# Editing a minibinder against a phage DNA ligase

The target is a DNA ligase from unclassified Caudoviricetes, or possibly one domain of it.

Target sequence: MAQRTLFSRPSGPKVSKPIKRRPKVQLDREVLELINRRQRQILVHSNLYYRQNVNLITDAQYDRWSHQLYDLIQDHPKEFRKSAWYEAFRTFDGNTGMGLPYTDPWVEGTATHLLKISGGQPT

Starting binder: MSKRLEELEEELEDMVDWGNTPEELVEWADWLIEKFPELKDEVLEVYRALFKYVLTEDDPKGYPRYGKRIVREVIERARKRQ

A model of the two together, with the target as the first chain:
Amino acid sequence: MAQRTLFSRPSGPKVSKPIKRRPKVQLDREVLELINRRQRQILVHSNLYYRQNVNLITDAQYDRWSHQLYDLIQDHPKEFRKSAWYEAFRTFDGNTGMGLPYTDPWVEGTATHLLKISGGQPT
Amino acid sequence: MSKRLEELEEELEDMVDWGNTPEELVEWADWLIEKFPELKDEVLEVYRALFKYVLTEDDPKGYPRYGKRIVREVIERARKRQ
């Protein structure tokens, strides 16, 4: 769950300096971070594709990320269980984002912001 | 302004070091805009580049080098305008 103060509220309450965090060492944190990154990327680009009819990455890149995430989930179940979108990806088969929760308010807000700062053009 | 720009550069380097998700980048950018309202455009330029990178780029290990380059480029341009 995230608040988007920069693009959802032009003037708001005073903000404080972000906390510098160190990951816990019990899990392979690089793997967990990669799982989380691919989950966010797949969800955001699924929203752009299915809801907004745009592509900011190629189909090939989306497919490679989908296959990679599937492999990461199978190879690293401890890290996957701690990932941000564990429930959404439990039944993910690596082939399509159609059943994923790409309409989640965070996903749609993030995708819309990405589209805006990208000028509607693929990078 | 030169001193404020040096302070911003240091904080932008912290943003790169500690902000690597969309949510973290928003938090850093909001805080930096509050602290350096006269340099808002510089903050936003760095923020947008990093936000786009974390959502569109394949390799997370390239982020520190990319982020340092973006900060340097933005700060050098701002320095020339002084």

All structures and binding outcomes here are computed predictions, with no experiments behind them.

## Variant 1: D14N and F51G

Problem: Are the binder edits D14N and F51G likely to strengthen binding over the starting design, our first reference?

Solution: No, predicted binding is far weaker. In the reference, Asp14 forms a salt bridge with target Lys20, and Phe51, on helix 3, rests against target Thr110, His113, Leu114 and Ile117. The variant cannot be placed reliably on the target. Stripping the ring from that largely nonpolar patch is a plausible cause, though the lost charge may contribute.

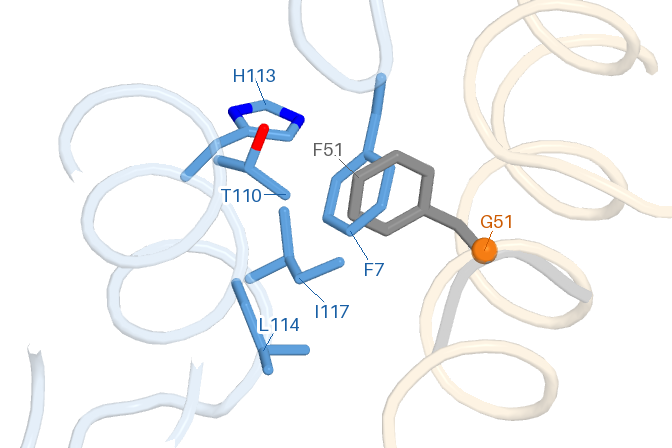
F51G beside target Thr110, His113, Leu114 and Ile117, with the old side chain gray, the new one orange and target residues blue. Here and below, any dashes link polar atoms that lie close in one sampled model; the text counts only contacts that most of the models share.

## Variant 2: A29V and L55A

Problem: What are A29V and L55A likely to do to binding?

Solution: Likely diminish it greatly. Binder Ala29 only grazes target Leu6, but Leu55, on helix 3, nestles against target Val44 and Leu114 while its backbone hydrogen-bonds to His45. No convincing bound arrangement emerges. Alanine may be too short to fill leucine's place, or valine may crowd helix 2.

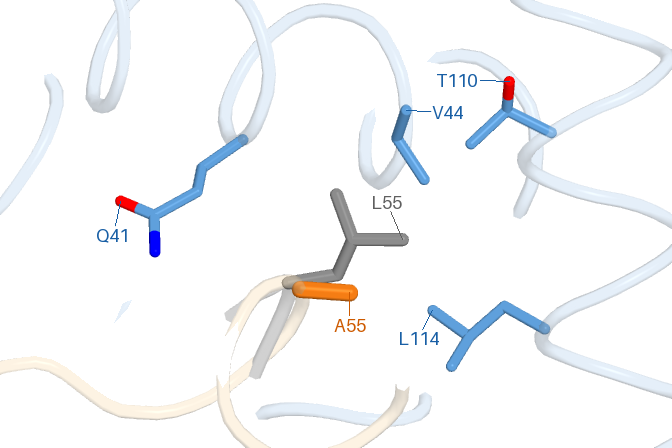
L55A near target Gln41, Val44, Thr110 and Leu114.

## Variant 3: E24L and F51I

Problem: True or false: with E24L and F51I, predicted binding drops below the reference.

Solution: True, it is expected to bind less well. Binder position 24 has little contact before or after. Ile51 merely brushes target His113 and Ile117, losing Thr110 and Leu114. This suggests that being hydrophobic is not enough, and that the patch suits a broad ring.

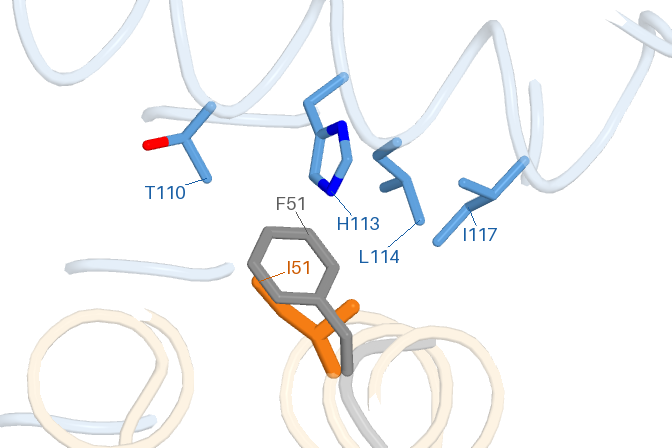
F51I near target Thr110, His113, Leu114 and Ile117.

## Variant 4: L55E and D58E

Problem: Do L55E and D58E disrupt or promote association with the target?

Solution: Predicted association is severely disrupted. In the reference, the loop residue Asp58 forms a salt bridge with target Arg38 and a hydrogen bond with Trp65. The variant has no trustworthy docked structure. Putting a charge in Leu55's nonpolar niche is probably costly, though lengthening Asp58 may also hurt.

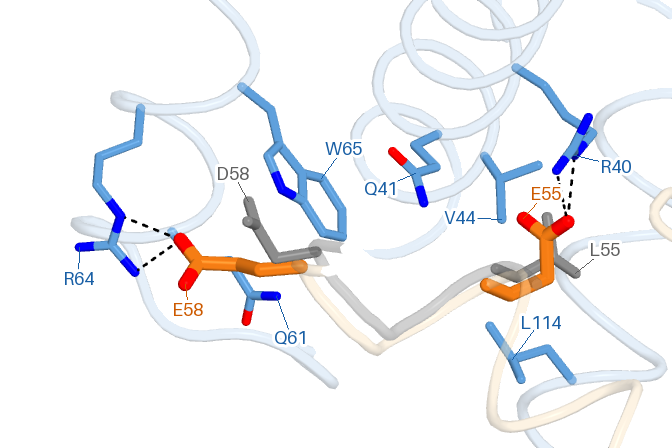
L55E and D58E amid target Val44, Gln61, Arg64, Trp65 and Leu114.

## Variant 5: W31Y and R48K

Problem: I need a binder at least as good as the reference. Does the variant with W31Y and R48K clear that bar?

Solution: Yes, it is predicted to surpass it, and becomes the reference. Tyr31, on helix 2, lies along target Val15 through Pro18 as tryptophan did, and Lys48 keeps arginine's contact with target Ile117. Binder Asp14 switches from target Lys20 to Lys17, and binder Glu34 picks up target Val15. These small shifts do not clearly explain the gain.

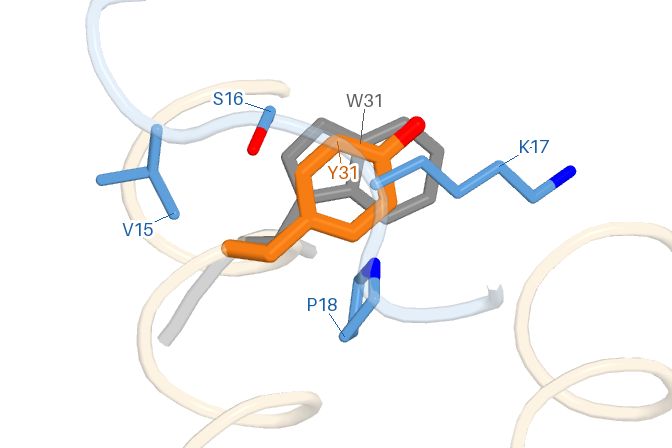
W31Y alongside target Val15, Ser16, Lys17 and Pro18.

## Variant 6: F51Y and K52R

Problem: Are F51Y and K52R likely to strengthen binding?

Solution: No, they are probably neutral, so the reference stays. Tyr51 holds target His113, Leu114 and Ile117 but loses Thr110. Arg52 reaches beyond target Leu114 to Ile117 and Ser118, and hydrogen-bonds to the Ile117 backbone. Another aromatic ring seems tolerated, although arginine could be masking a cost.

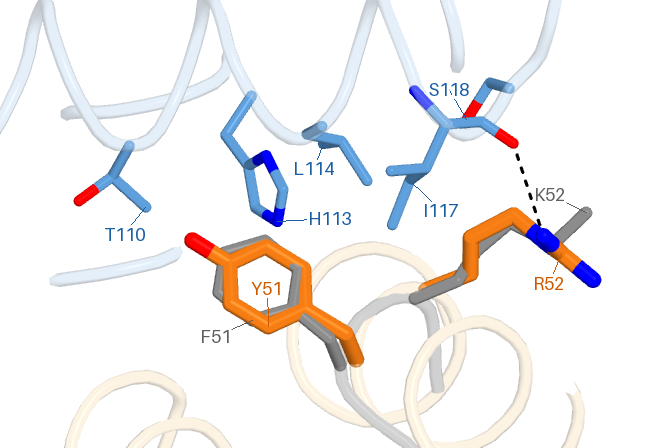
F51Y and K52R near target Thr110, His113, Leu114, Ile117 and Ser118.

## Variant 7: K52V and E57W

Problem: What are K52V and E57W likely to do to binding?

Solution: Likely diminish it. Val52 keeps target Leu114 and adds Ile117. In the binder's loop, the Glu57 backbone hydrogen-bonds to target Arg37 and Gln41. Trp57 touches target Thr123 but loses the Arg37 bond, perhaps because its bulk shifts the loop.

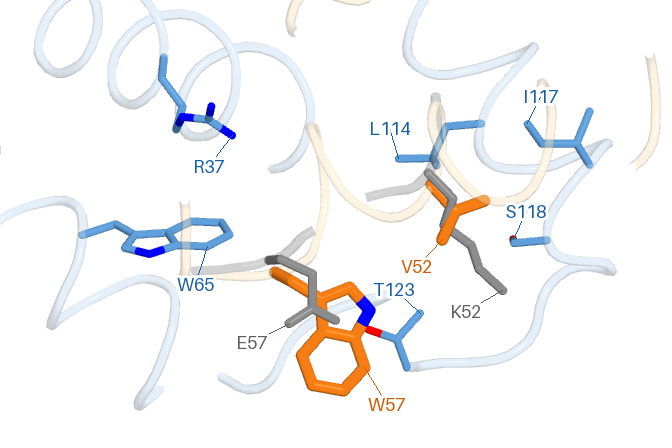
E57W and K52V with target Arg37, Leu114, Ile117 and Thr123.

## Variant 8: Y53Q and E57L

Problem: True or false: with Y53Q and E57L, modelled binding falls below the reference.

Solution: True, and by a wide margin. Leu57 also loses the backbone bond to target Arg37. Binder Tyr53 only skims that arginine, and Gln53 makes no lasting contact. The tyrosine might support the binder's own fold, but the two effects cannot be separated.

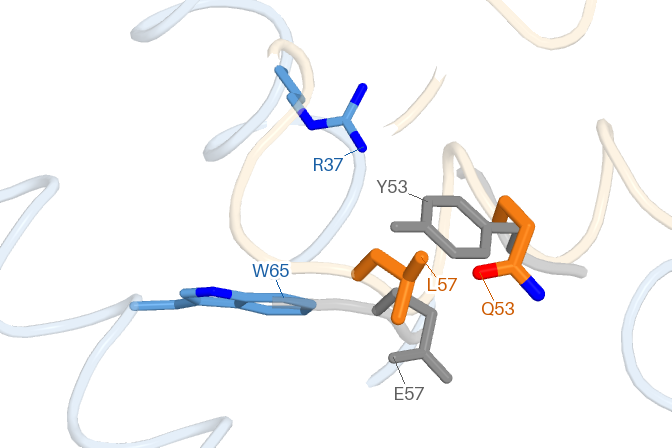
E57L and Y53Q near target Arg37 and Trp65.

## Variant 9: E23K and D59V

Problem: Do E23K and D59V disrupt or promote association?

Solution: They are predicted to disrupt it. Glu23, on helix 2, leans on target Trp106 and hydrogen-bonds to it, whereas Lys23 does neither. Binder Pro22 loses that tryptophan too. Since binder Asp59 has only a glancing contact with target Arg37 to lose, E23K is the likelier cause: lysine cannot accept tryptophan's hydrogen bond.

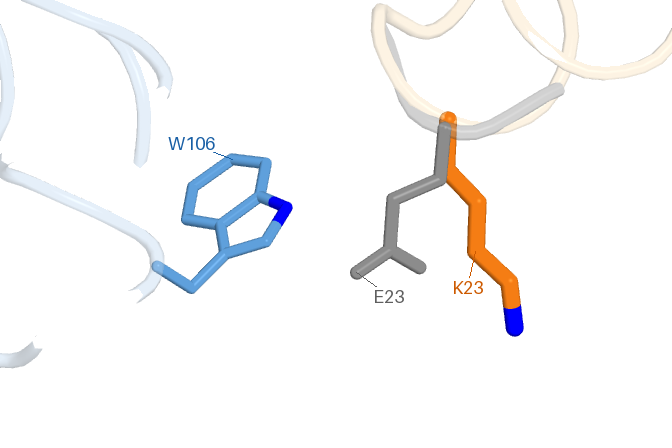
E23K beside target Trp106.

## Variant 10: T21D and E34K

Problem: Does the variant with T21D and E34K meet the bar set by the reference?

Solution: Yes, it matches it in predicted binding, but is not carried forward. Asp21 keeps threonine's contact with target Arg40 and adds a salt bridge to Lys20. Lys34 gives up glutamate's contacts with target Lys14 and Val15. Gain and loss may cancel, or both may matter little.

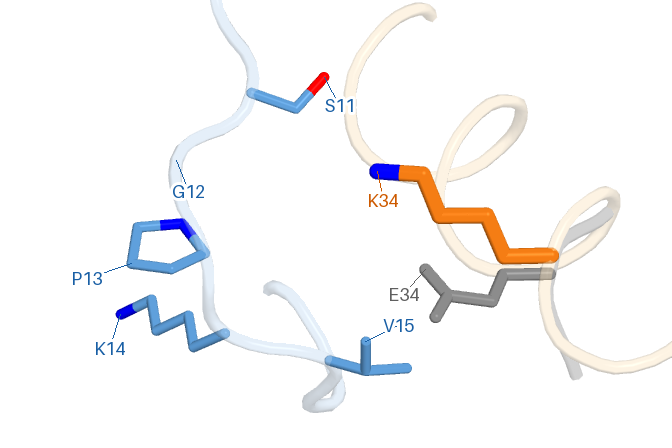
E34K near target Ser11 through Val15.

## Variant 11: E24A and D58E

Problem: Are E24A and D58E likely to strengthen binding?

Solution: No, they probably weaken it. Binder position 24 has no stable contact either way. Glu58 trades aspartate's salt bridge to target Arg38 and hydrogen bonds to Gln61 and Trp65 for links to Arg64 and Gln68. Its charge is unchanged, so side-chain length appears to matter.

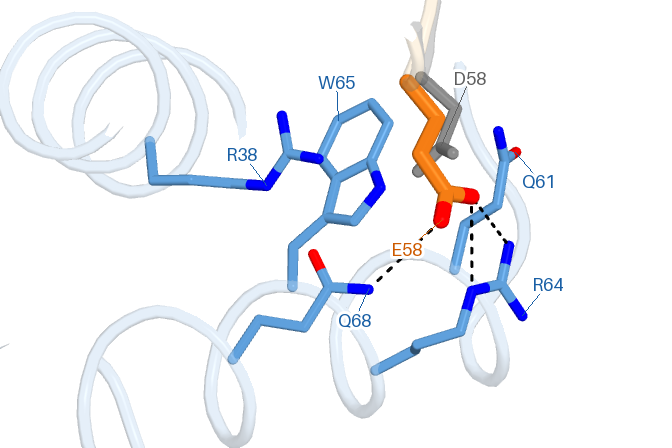
D58E among target Arg38, Gln61, Arg64, Trp65 and Gln68.

## Variant 12: N20S and E57Q

Problem: What are N20S and E57Q likely to do to binding?

Solution: Likely nothing, and the reference stands. Binder position 20 stays at the fringe, near target Arg40. Gln57 preserves the backbone bonds to target Arg37 and Gln41, suggesting that glutamate's charge is dispensable.

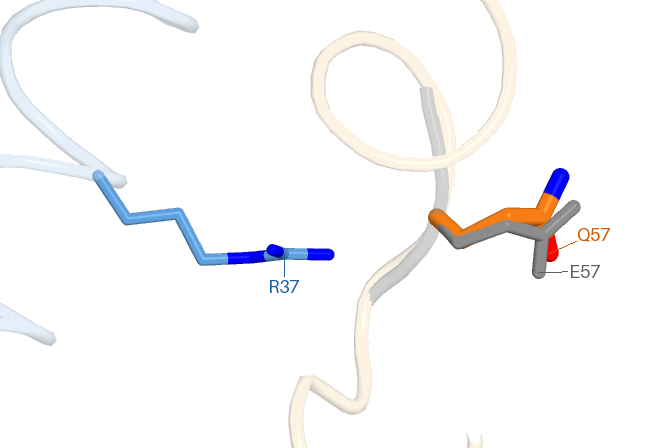
E57Q beside target Arg37.

## Variant 13: E27K and E57G

Problem: True or false: with E27K and E57G, predicted binding drops below the reference.

Solution: False; it is predicted to bind better, and becomes the reference. Lys27 sheds a faint contact with target Pro18. Gly57 keeps the backbone bonds to target Arg37 and Gln41. Nearby, binder Tyr53 gains a backbone bond to target Arg37, and binder Lys52 reaches target Ile117 and Ser118. Glycine's flexibility may let this region settle, though E27K could share the credit.

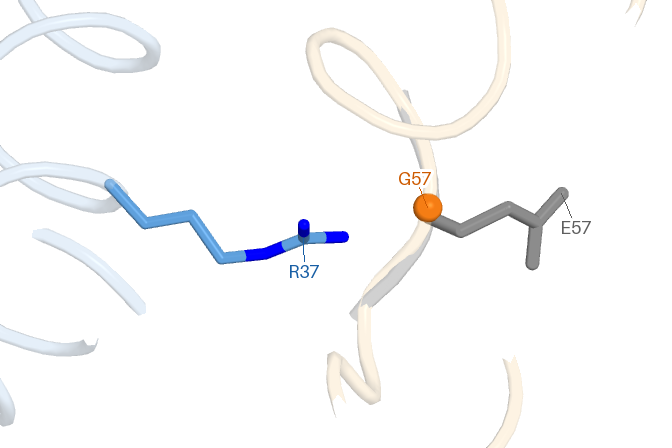
E57G beside target Arg37.

## Variant 14: D58T and K61R

Problem: Do D58T and K61R disrupt or promote association?

Solution: Modelled association is badly disrupted. Thr58 keeps its backbone bond to target Arg38 and its bond to Gln61, but loses the Arg38 salt bridge and the Trp65 bond. On helix 4, Arg61 drops lysine's salt bridge to target Glu30. Losing these charge pairs together plausibly explains the large fall.

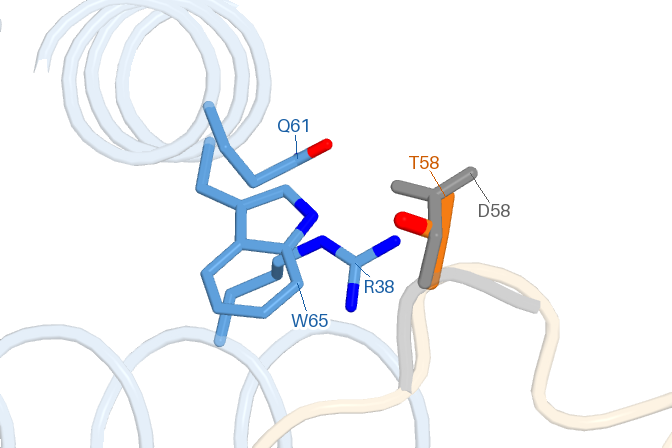
D58T near target Arg38, Gln61 and Trp65.

## Variant 15: D30Q and G57L

Problem: I need to at least match the reference. Does the variant with D30Q and G57L manage that?

Solution: No, its predicted binding falls short. Neither binder Asp30 nor Gln30 engages the target consistently. Leu57 and binder Tyr53 lose their backbone bonds to target Arg37, again suggesting that a bulky hydrophobic side chain displaces this loop.

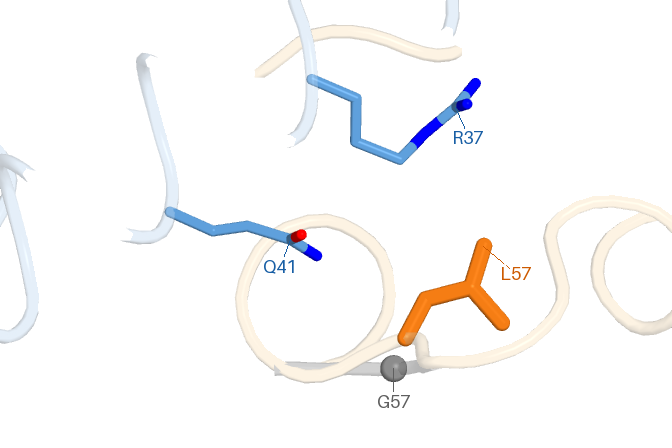
G57L near target Arg37 and Gln41.

## Variant 16: V26K and Y31W

Problem: Are V26K and Y31W likely to strengthen binding?

Solution: No, they probably weaken it. In the current reference, neither Val26 nor Tyr31 holds a steady contact. Lys26 adds none, while Trp31 regains target Ser16, Lys17 and Pro18. The contacts leave the decline unexplained.

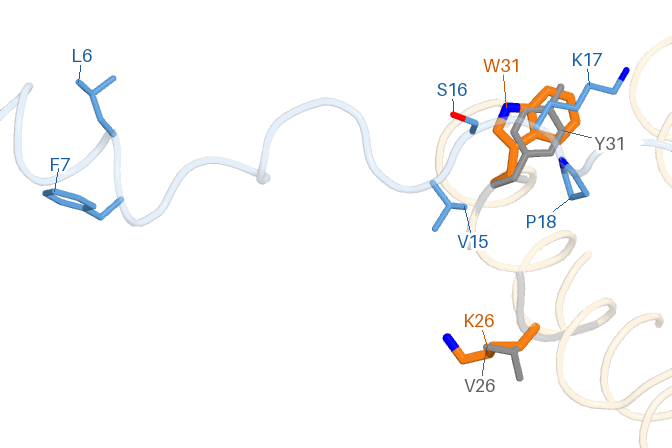
Y31W and V26K with target Leu6, Phe7 and Val15 through Pro18.

## The final design: E27K, W31Y, R48K and E57G

Variant 13 is the best overall, with a confidently modelled interface and far better predicted binding than the start.

Final sequence: MSKRLEELEEELEDMVDWGNTPEELVKWADYLIEKFPELKDEVLEVYKALFKYVLTGDDPKGYPRYGKRIVREVIERARKRQ

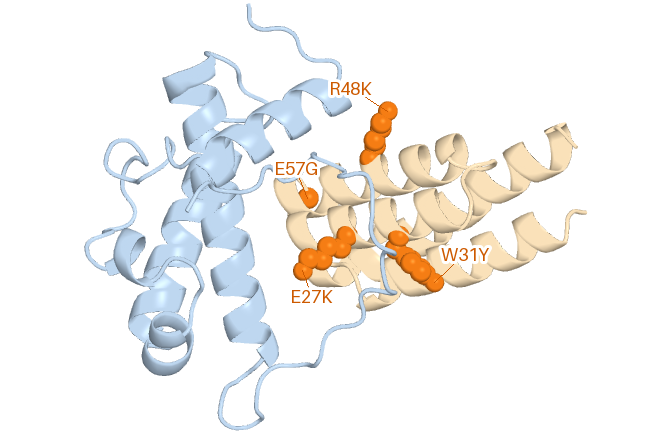
The final complex, with the target pale blue, the binder pale orange and side chains that differ from the start as orange spheres.

## What this target wants

The predictions favor an interface carried by the binder's helix 3 and the following loop. They prefer an aromatic ring at 51 and leucine at 55, covering the target patch of Thr110, His113, Leu114 and Ile117. Variants that shrink either residue, or put a charge at 55, fare worse.

Binder position 57 appears to work through its backbone. Glycine features in the best design, and glutamate and glutamine are tolerated, while leucine and tryptophan lose the bond to target Arg37. At binder position 58, aspartate seems to offer the charge and reach that suit target Arg38, Gln61 and Trp65, so avoid glutamate and threonine.

At the edges, the predictions favor keeping binder Glu23 against target Trp106 and binder Lys61 opposite target Glu30. Extra contact with the target's N-terminal stretch brings no consistent benefit. Because every variant pairs two edits, these preferences at single positions remain inferences.